# Nanobody against a GST C-terminal domain protein: matching a helical site of mixed charge and aromatics

The chemical problem here is a crowded one. The target surface is almost entirely helical, and it sets acidic side chains, basic side chains and exposed aromatic rings close together. A binder has to offer greasy surface to the rings while placing each charge opposite its complement.

The target is a glutathione S-transferase C-terminal domain-containing protein from a Verrucomicrobiota bacterium, and the sequence may be only one domain of it. The binder is a nanobody. All structures and outcomes below were calculated; nothing was measured in a laboratory.

Target sequence: MQSILWRFLESEVEGYGFKLNDIYWQELVPKSEWWAFMRHKERKFGRGCLGLWREQQPQLLEGLARSLLPFEEMLTGHAFLLGERPRFVDFDLHGMLGNFLYSGHYALPAAHCKLKDWHVRMGGVKPVRSQ

Starting nanobody: QVQLVESGGGSVQAGGSLRLSCAASGYTYSIKIMGWFRQAPGKEREGVAALKKGTGRTYYADSVKGRFTVSLDNAKNTVYLQMNSLKPEDTALYYCAAGDYFAPGGSWADAMDYWGQGTQVTVSA

Backbone model:
Amino acid sequence: MQSILWRFLESEVEGYGFKLNDIYWQELVPKSEWWAFMRHKERKFGRGCLGLWREQQPQLLEGLARSLLPFEEMLTGHAFLLGERPRFVDFDLHGMLGNFLYSGHYALPAAHCKLKDWHVRMGGVKPVRSQ
Amino acid sequence: QVQLVESGGGSVQAGGSLRLSCAASGYTYSIKIMGWFRQAPGKEREGVAALKKGTGRTYYADSVKGRFTVSLDNAKNTVYLQMNSLKPEDTALYYCAAGDYFAPGGSWADAMDYWGQGTQVTVSA
Repeated sequence: MQSILWRFLESEVEGYGFKLNDIYWQELVPKSEWWAFMRHKERKFGRGCLGLWREQQPQLLEGLARSLLPFEEMLTGHAFLLGERPRFVDFDLHGMLGNFLYSGHYALPAAHCKLKDWHVRMGGVKPVRSQ
Repeated sequence: QVQLVESGGGSVQAGGSLRLSCAASGYTYSIKIMGWFRQAPGKEREGVAALKKGTGRTYYADSVKGRFTVSLDNAKNTVYLQMNSLKPEDTALYYCAAGDYFAPGGSWADAMDYWGQGTQVTVSA
């Protein structure tokens, strides 16, 4: 169960989330690293990718909201994604959403009420970290 | 721009242990995953283990699960590979790698943007 969820998180949720975060790169990346950041992103994702992602921001937000729907549904009748206690997938999603929210420019999708309640619950749980 | 420096390779008898280290320096803002790959002579390079910095999530090749452990020292930007119960088939050149985005469903190499020069691990029978 958790390995399937991790693949979905990494392919869908993280994919939309990092592009949305990168739209605000000038606020998040130290100025001394701006050239290296730009070259890194354009080498990996193509020339002009940051400008394209800014233009596509509404579509990326819609994509993120759609990618989160299964997690909203999994929280029906459960406190956490796989039951009544947090698992590694809960901490992984919470970390990804933390990165998405960090810039201060985004909120969790308004329609995902259970996910918002879950996010508040996860804020009260101590994170589990790899050694 | 990014330098990855491996250390800790060497020769050991089967059943032995080694610990590899890889320190990252230079431009590190976009490094979100670090990991280990290996290549034996005449074979394709394969992913061994990786760790996401933000969440701590780890990945392992089936052939090393239960024997190898990847870990990270965030303060030093250093990833480690603890290799226990080594077998002759673990003999390979071990590479540290680092990347911005991990793409599940693809090869671990597809997520990696920067590579070290490698450190040799030799396991004798």

Numbering simply runs along each chain, so it won't match the usual antibody schemes.

In the starting model, CDR1 of the binder laid Y27 and Y29 against the target's F37 and its neighbors. In CDR2, K52 and R57 faced the target's acidic E10 and E14. In CDR3, D100 and D113 paired with the target's K41 and K44, while Y101 sat beside F18. Each candidate below was compared with the working design, which it replaced only if its predicted binding was better.

## G54N

With this CDR2 substitution, predicted binding was reduced, and the working design stayed as it was. G54 had made no lasting contact with the target. N54 hydrogen-bonded to the target's E14 and packed against N99, while Y59 of the binder swapped its packing on E10 for W6. The new contacts look favorable on paper, so they don't explain the loss.

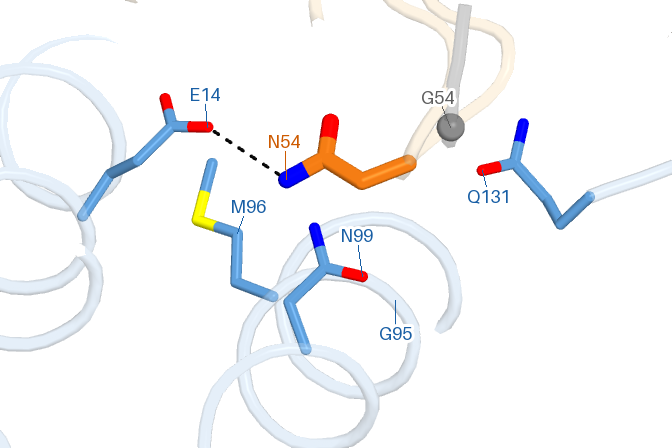
G54N in close-up, with the old side chain in gray, the new one in orange and target residues E14, G95, M96, N99 and Q131 in blue. Only one of the repeated predictions is pictured each time, with dashes for its possible hydrogen bonds; only those that persist from model to model count as bonds in the text.

## K32Y

This CDR1 candidate was a better predicted binder and became the working design. K32 had no stable partner on the target, whereas Y32 packed against E14, F18 and N99. A likely reason is that an aromatic ring suits the neighborhood of F18 better than a charged chain that had found no partner. Some packing on the target's H40, by Y27 and S30, was given up.

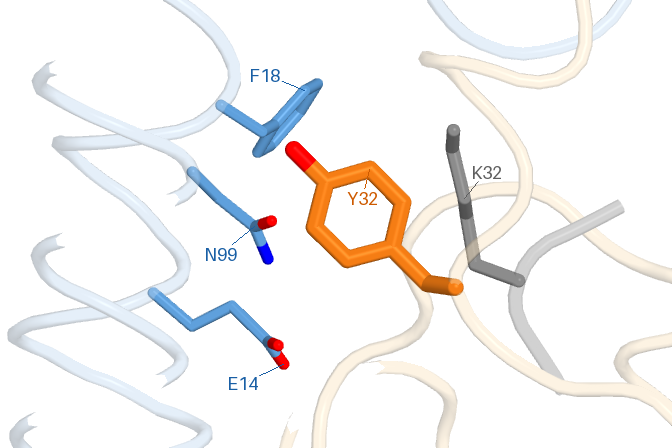
K32Y in close-up, with target residues E14, F18 and N99.

## Y101F

Removing this one hydroxyl in CDR3 reduced predicted binding, and the candidate was dropped. The side chain of Y101 had hydrogen-bonded to the backbone of the target's E10, its ring had packed on E14, G15, F18 and F45, and its own backbone had bonded to K44. F101 kept the packing on E14, G15 and F18 but lost the rest. Phenylalanine cannot make the hydroxyl's hydrogen bond, which probably accounts for part of the drop.

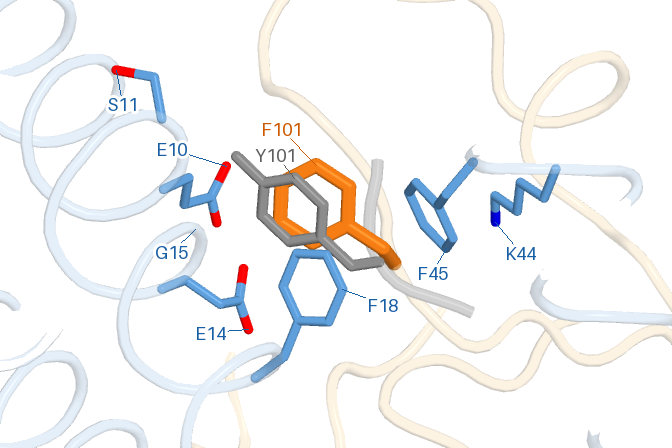
Y101F in close-up, with target residues E10, S11, E14, G15, F18, K44 and F45.

## R57V

The modelled interface deteriorated by a large margin, so R57 was retained. This CDR2 arginine had packed on the target's W6 and formed salt bridges with E10 and D92. V57 touched only F88, and the whole binder shifted in the model. K52 picked up a salt bridge with D92, but that evidently didn't compensate. Valine has no charge to offer two acids, which is the simplest reading.

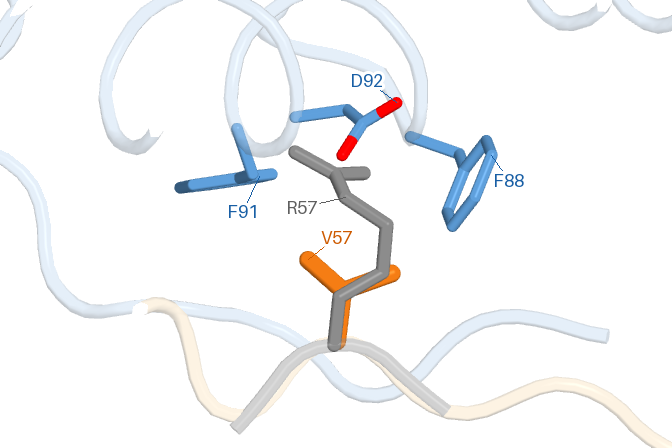
R57V in close-up, with the old binder laid onto the new pose and target residues F88, F91 and D92.

## D100H

Predicted binding was greatly reduced, and the working design was unchanged. D100, in CDR3, had hydrogen-bonded to the target's H40, formed a salt bridge with K41 and packed on K44 and F45. With H100, the modelling gave no placement worth trusting, so no replacement contacts can be read. Histidine lacks the negative charge that had faced this basic patch, a plausible cause.

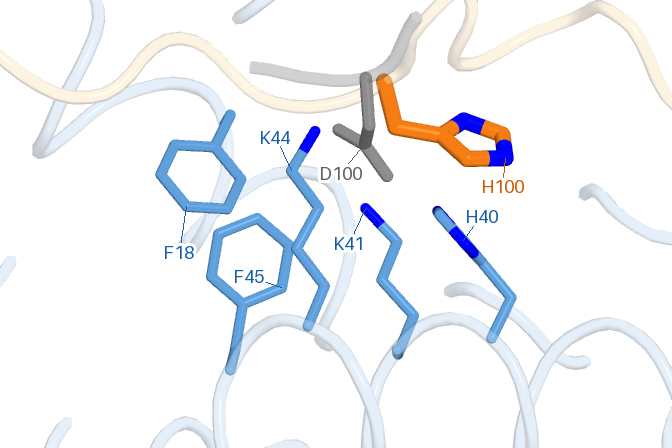
D100H in close-up, with the variant laid onto the earlier design's pose and target residues F18, H40, K41, K44 and F45.

## Y29S

This CDR1 candidate was a poorer predicted binder and was set aside. Y29 had packed on the target's N21, L28, V29, F37 and Y102 and hydrogen-bonded to D22. S29 kept only a slight touch on V29. Contacts from K52 and T55 to E10 appeared, while R57 lost its salt bridge with D92. Serine is probably too small to fill the space left by the ring.

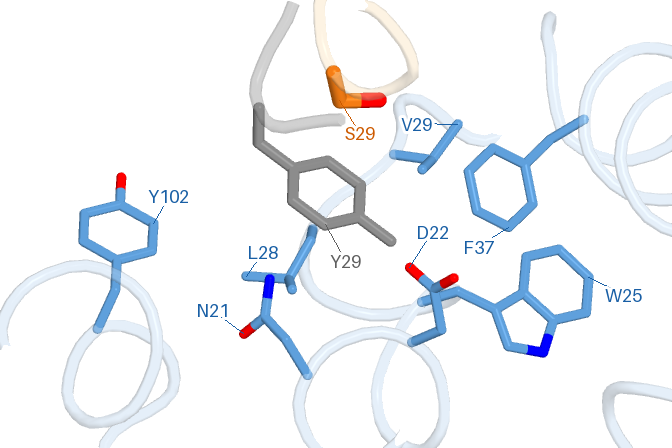
Y29S in close-up, with target residues N21, D22, W25, L28, V29, F37 and Y102.

## Y32G

Undoing the aromatic at position 32 in favor of glycine cost a great deal: predicted binding was far lower, and Y32 stayed. Its packing on the target's E14, F18 and N99 had no successor, because the model could not place the variant reliably. Glycine has no side chain with which to cover F18, which likely matters here.

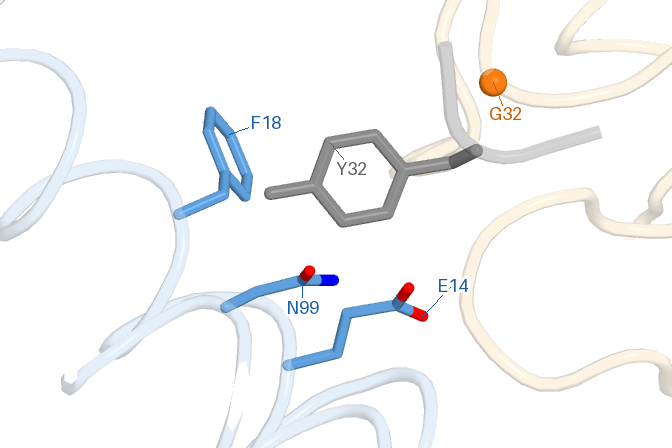
Y32G in close-up, with target residues E14, F18 and N99.

## Y29T

The modelled interface deteriorated sharply, and Y29 remained. The same contacts were at stake as with serine: packing around the target's L28, V29, F37 and Y102, and the hydrogen bond to D22. This time no dependable pose emerged at all. Threonine, like serine, lacks an aromatic ring, but the contacts don't say why it fared worse than serine.

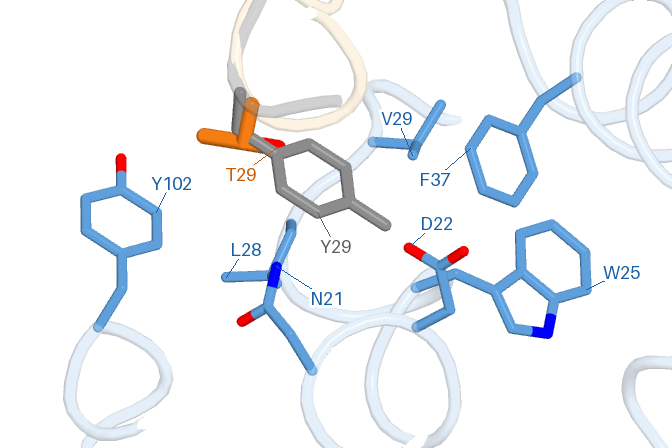
Y29T in close-up, with target residues N21, D22, W25, L28, V29, F37 and Y102.

## D100T

This too was a much poorer predicted binder, and D100 was kept. The aspartate's salt bridge with the target's K41 and hydrogen bond to H40 were again what stood to be lost, and the T100 variant had no trustworthy placement. Threonine is polar but uncharged, so, as with histidine, the missing negative charge is the likeliest explanation.

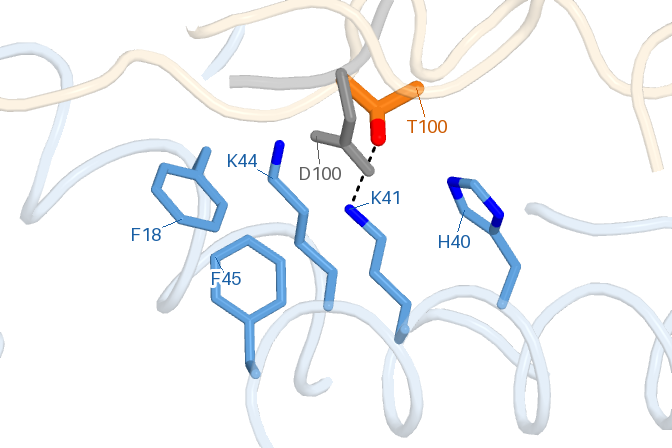
D100T in close-up, with target residues F18, H40, K41, K44 and F45.

## Y101V

Predicted binding was reduced heavily, and Y101 held its place. V101 still packed on the target's F18 and F45, but contact with E14 and G15 disappeared, along with the hydrogen bonds to E10 and K44. Elsewhere, P104 of the binder came away from E10. Valine supplies neither ring nor hydroxyl, which fits a heavier loss than phenylalanine's.

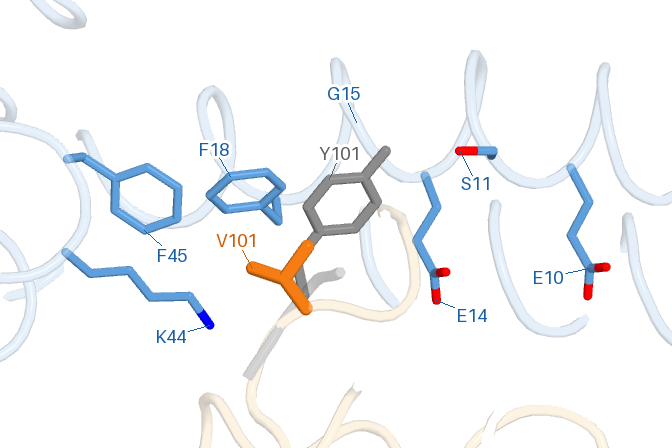
Y101V in close-up, with target residues E10, S11, E14, G15, F18, K44 and F45.

## Y101R

A large drop in predicted binding followed, and the working design stood. The tyrosine's packing on the target's F18 and F45 and its bond to the E10 backbone gave way to a variant with no reliable pose. Arginine is long enough to reach, but it probably fits poorly because its positive charge replaces a ring that had packed between aromatics.

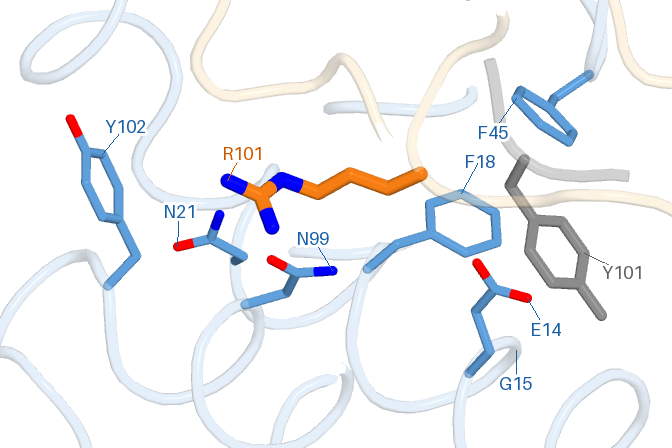
Y101R in close-up, with target residues E14, G15, F18, N21, F45, N99 and Y102.

## Y27E

The candidate was a far poorer predicted binder and was not kept. In CDR1, Y27 had packed on the target's V29, E33, A36 and F37. No pose for E27 could be relied on. A negative charge placed among nonpolar residues and next to the acidic E33 would be expected to be unwelcome.

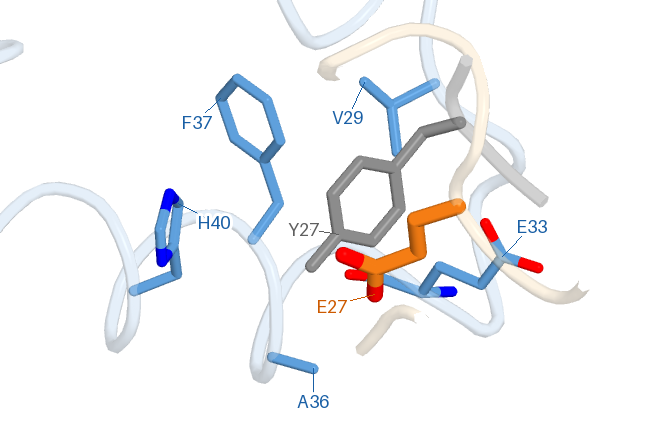
Y27E in close-up, with target residues V29, E33, A36, F37 and H40.

## Y29N

Predicted binding fell a long way, and Y29 was retained once more. Asparagine can hydrogen-bond, so a partner such as the target's D22 was conceivable, yet the model offered no firm placement. Polarity alone probably can't replace the ring's packing on L28, V29, F37 and Y102.

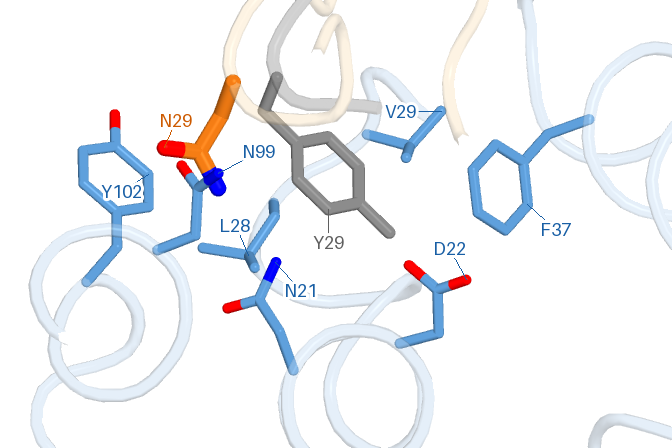
Y29N in close-up, with target residues N21, D22, L28, V29, F37, N99 and Y102.

## Y27R

The modelled interface was much worse, and Y27 stayed. Arginine could in principle have paired with the target's E33, but no dependable pose resulted. Since both charged replacements failed here, the loss of an aromatic surface against V29, A36 and F37 seems the common thread.

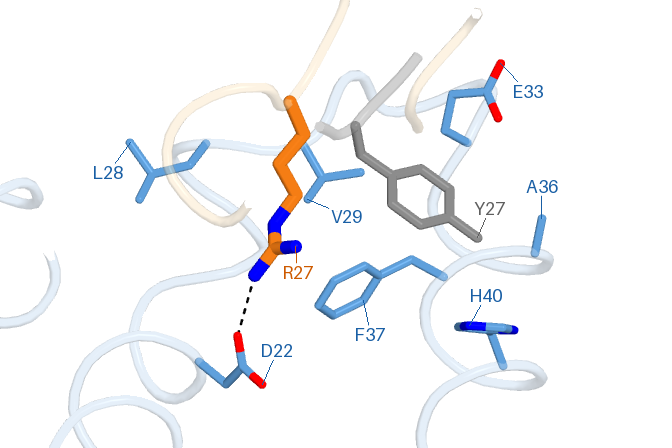
Y27R in close-up, with target residues D22, L28, V29, E33, A36, F37 and H40.

## A103G

Predicted binding was improved, and this CDR3 substitution was carried forward. Neither A103 nor G103 made a lasting contact with the target. Around it, D100 gained packing on H40, K52 packed on E10, and the backbone of A111 bonded to K44; R57 lost its salt bridge with D92, and P104 its packing on E10. Glycine's greater flexibility may have helped the loop settle, but the contacts don't settle the question.

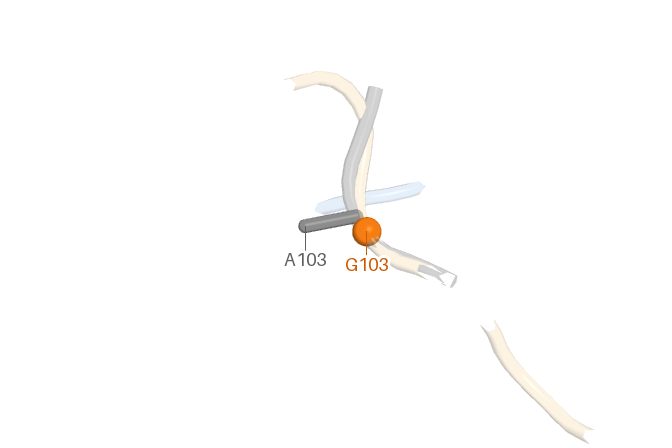
A103G in close-up, where no target residue is near enough to be drawn.

## Y101F/Y114S

Together these CDR3 substitutions greatly reduced predicted binding, and neither was kept. Y101 had its usual contacts with the target's E10, E14, G15, F18 and F45, while Y114 only grazed H40. The pair had no reliable pose. Y101F had already been unfavorable alone, in the design before A103G; the share due to Y114S can't be separated.

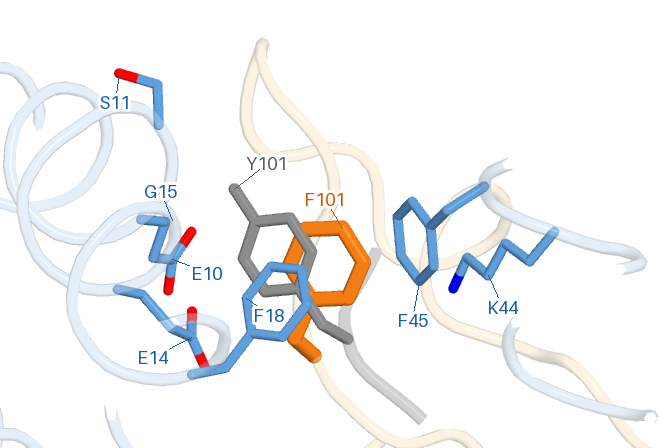
The Y101F part of the pair in close-up, with target residues E10, S11, E14, G15, F18, K44 and F45.

## G54N/Y114F

This pair was a better predicted binder and became the working design. N54 hydrogen-bonded to the target's E14 and N99 and packed on G95 and N99, where G54 had made only faint contact. F114 packed on H40 more firmly than Y114 had. R57 lost its salt bridge with E10. G54N alone had been unfavorable in the starting design, so the gain may come from Y114F, the combination or the altered background.

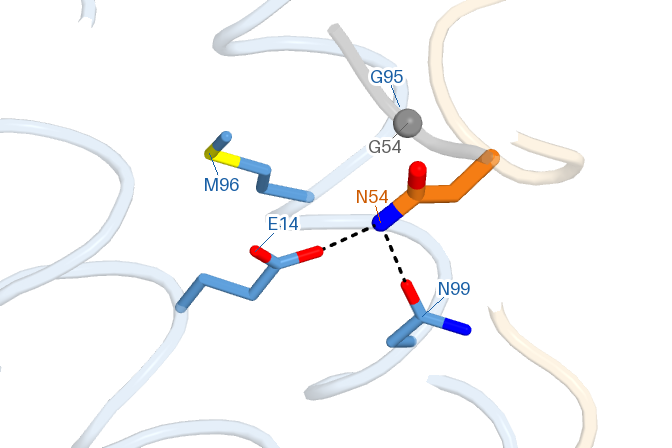
The G54N part of the pair in close-up, with target residues E14, G95, M96 and N99.

## The final design

The best design carried K32Y, A103G, G54N and Y114F, and its predicted binding was far better than the starting nanobody's.

Final nanobody: QVQLVESGGGSVQAGGSLRLSCAASGYTYSIYIMGWFRQAPGKEREGVAALKKNTGRTYYADSVKGRFTVSLDNAKNTVYLQMNSLKPEDTALYYCAAGDYFGPGGSWADAMDFWGQGTQVTVSA

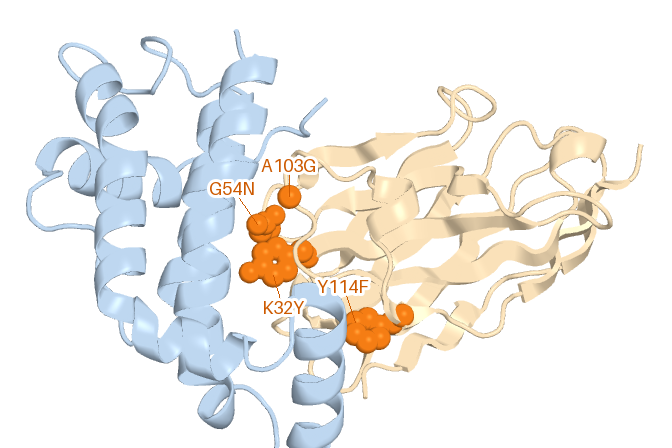
The whole final complex, with the target in pale blue, the binder in pale orange and the side chains that differ from the start as orange spheres.

## What this target wants from a binder

The predictions favor aromatic side chains at three CDR1 positions. Y27 and Y29 cover the region around the target's V29 and F37, and no replacement tried at either held up, whether charged at 27 or small and polar at 29. Y32, beside F18, was preferred to both lysine and glycine.

In CDR3, they favor tyrosine at 101, with ring and hydroxyl both present: phenylalanine lost ground, and valine and arginine lost more. Position 100 calls for a negative charge facing H40 and K41. In CDR2, a positive charge at 57 suits the acidic E10 and D92, though only valine was tested against it. K52 and D113 also make salt bridges in the final model, with E14 and K44, but neither was varied.

Glycine at 103 is favored for reasons the contacts leave open. N54 and F114 are favored as a pair, not as separate lessons. The changes to avoid are those that strip the CDR1 rings, remove the charge at 57 or 100, or put a charge at 27 or 101.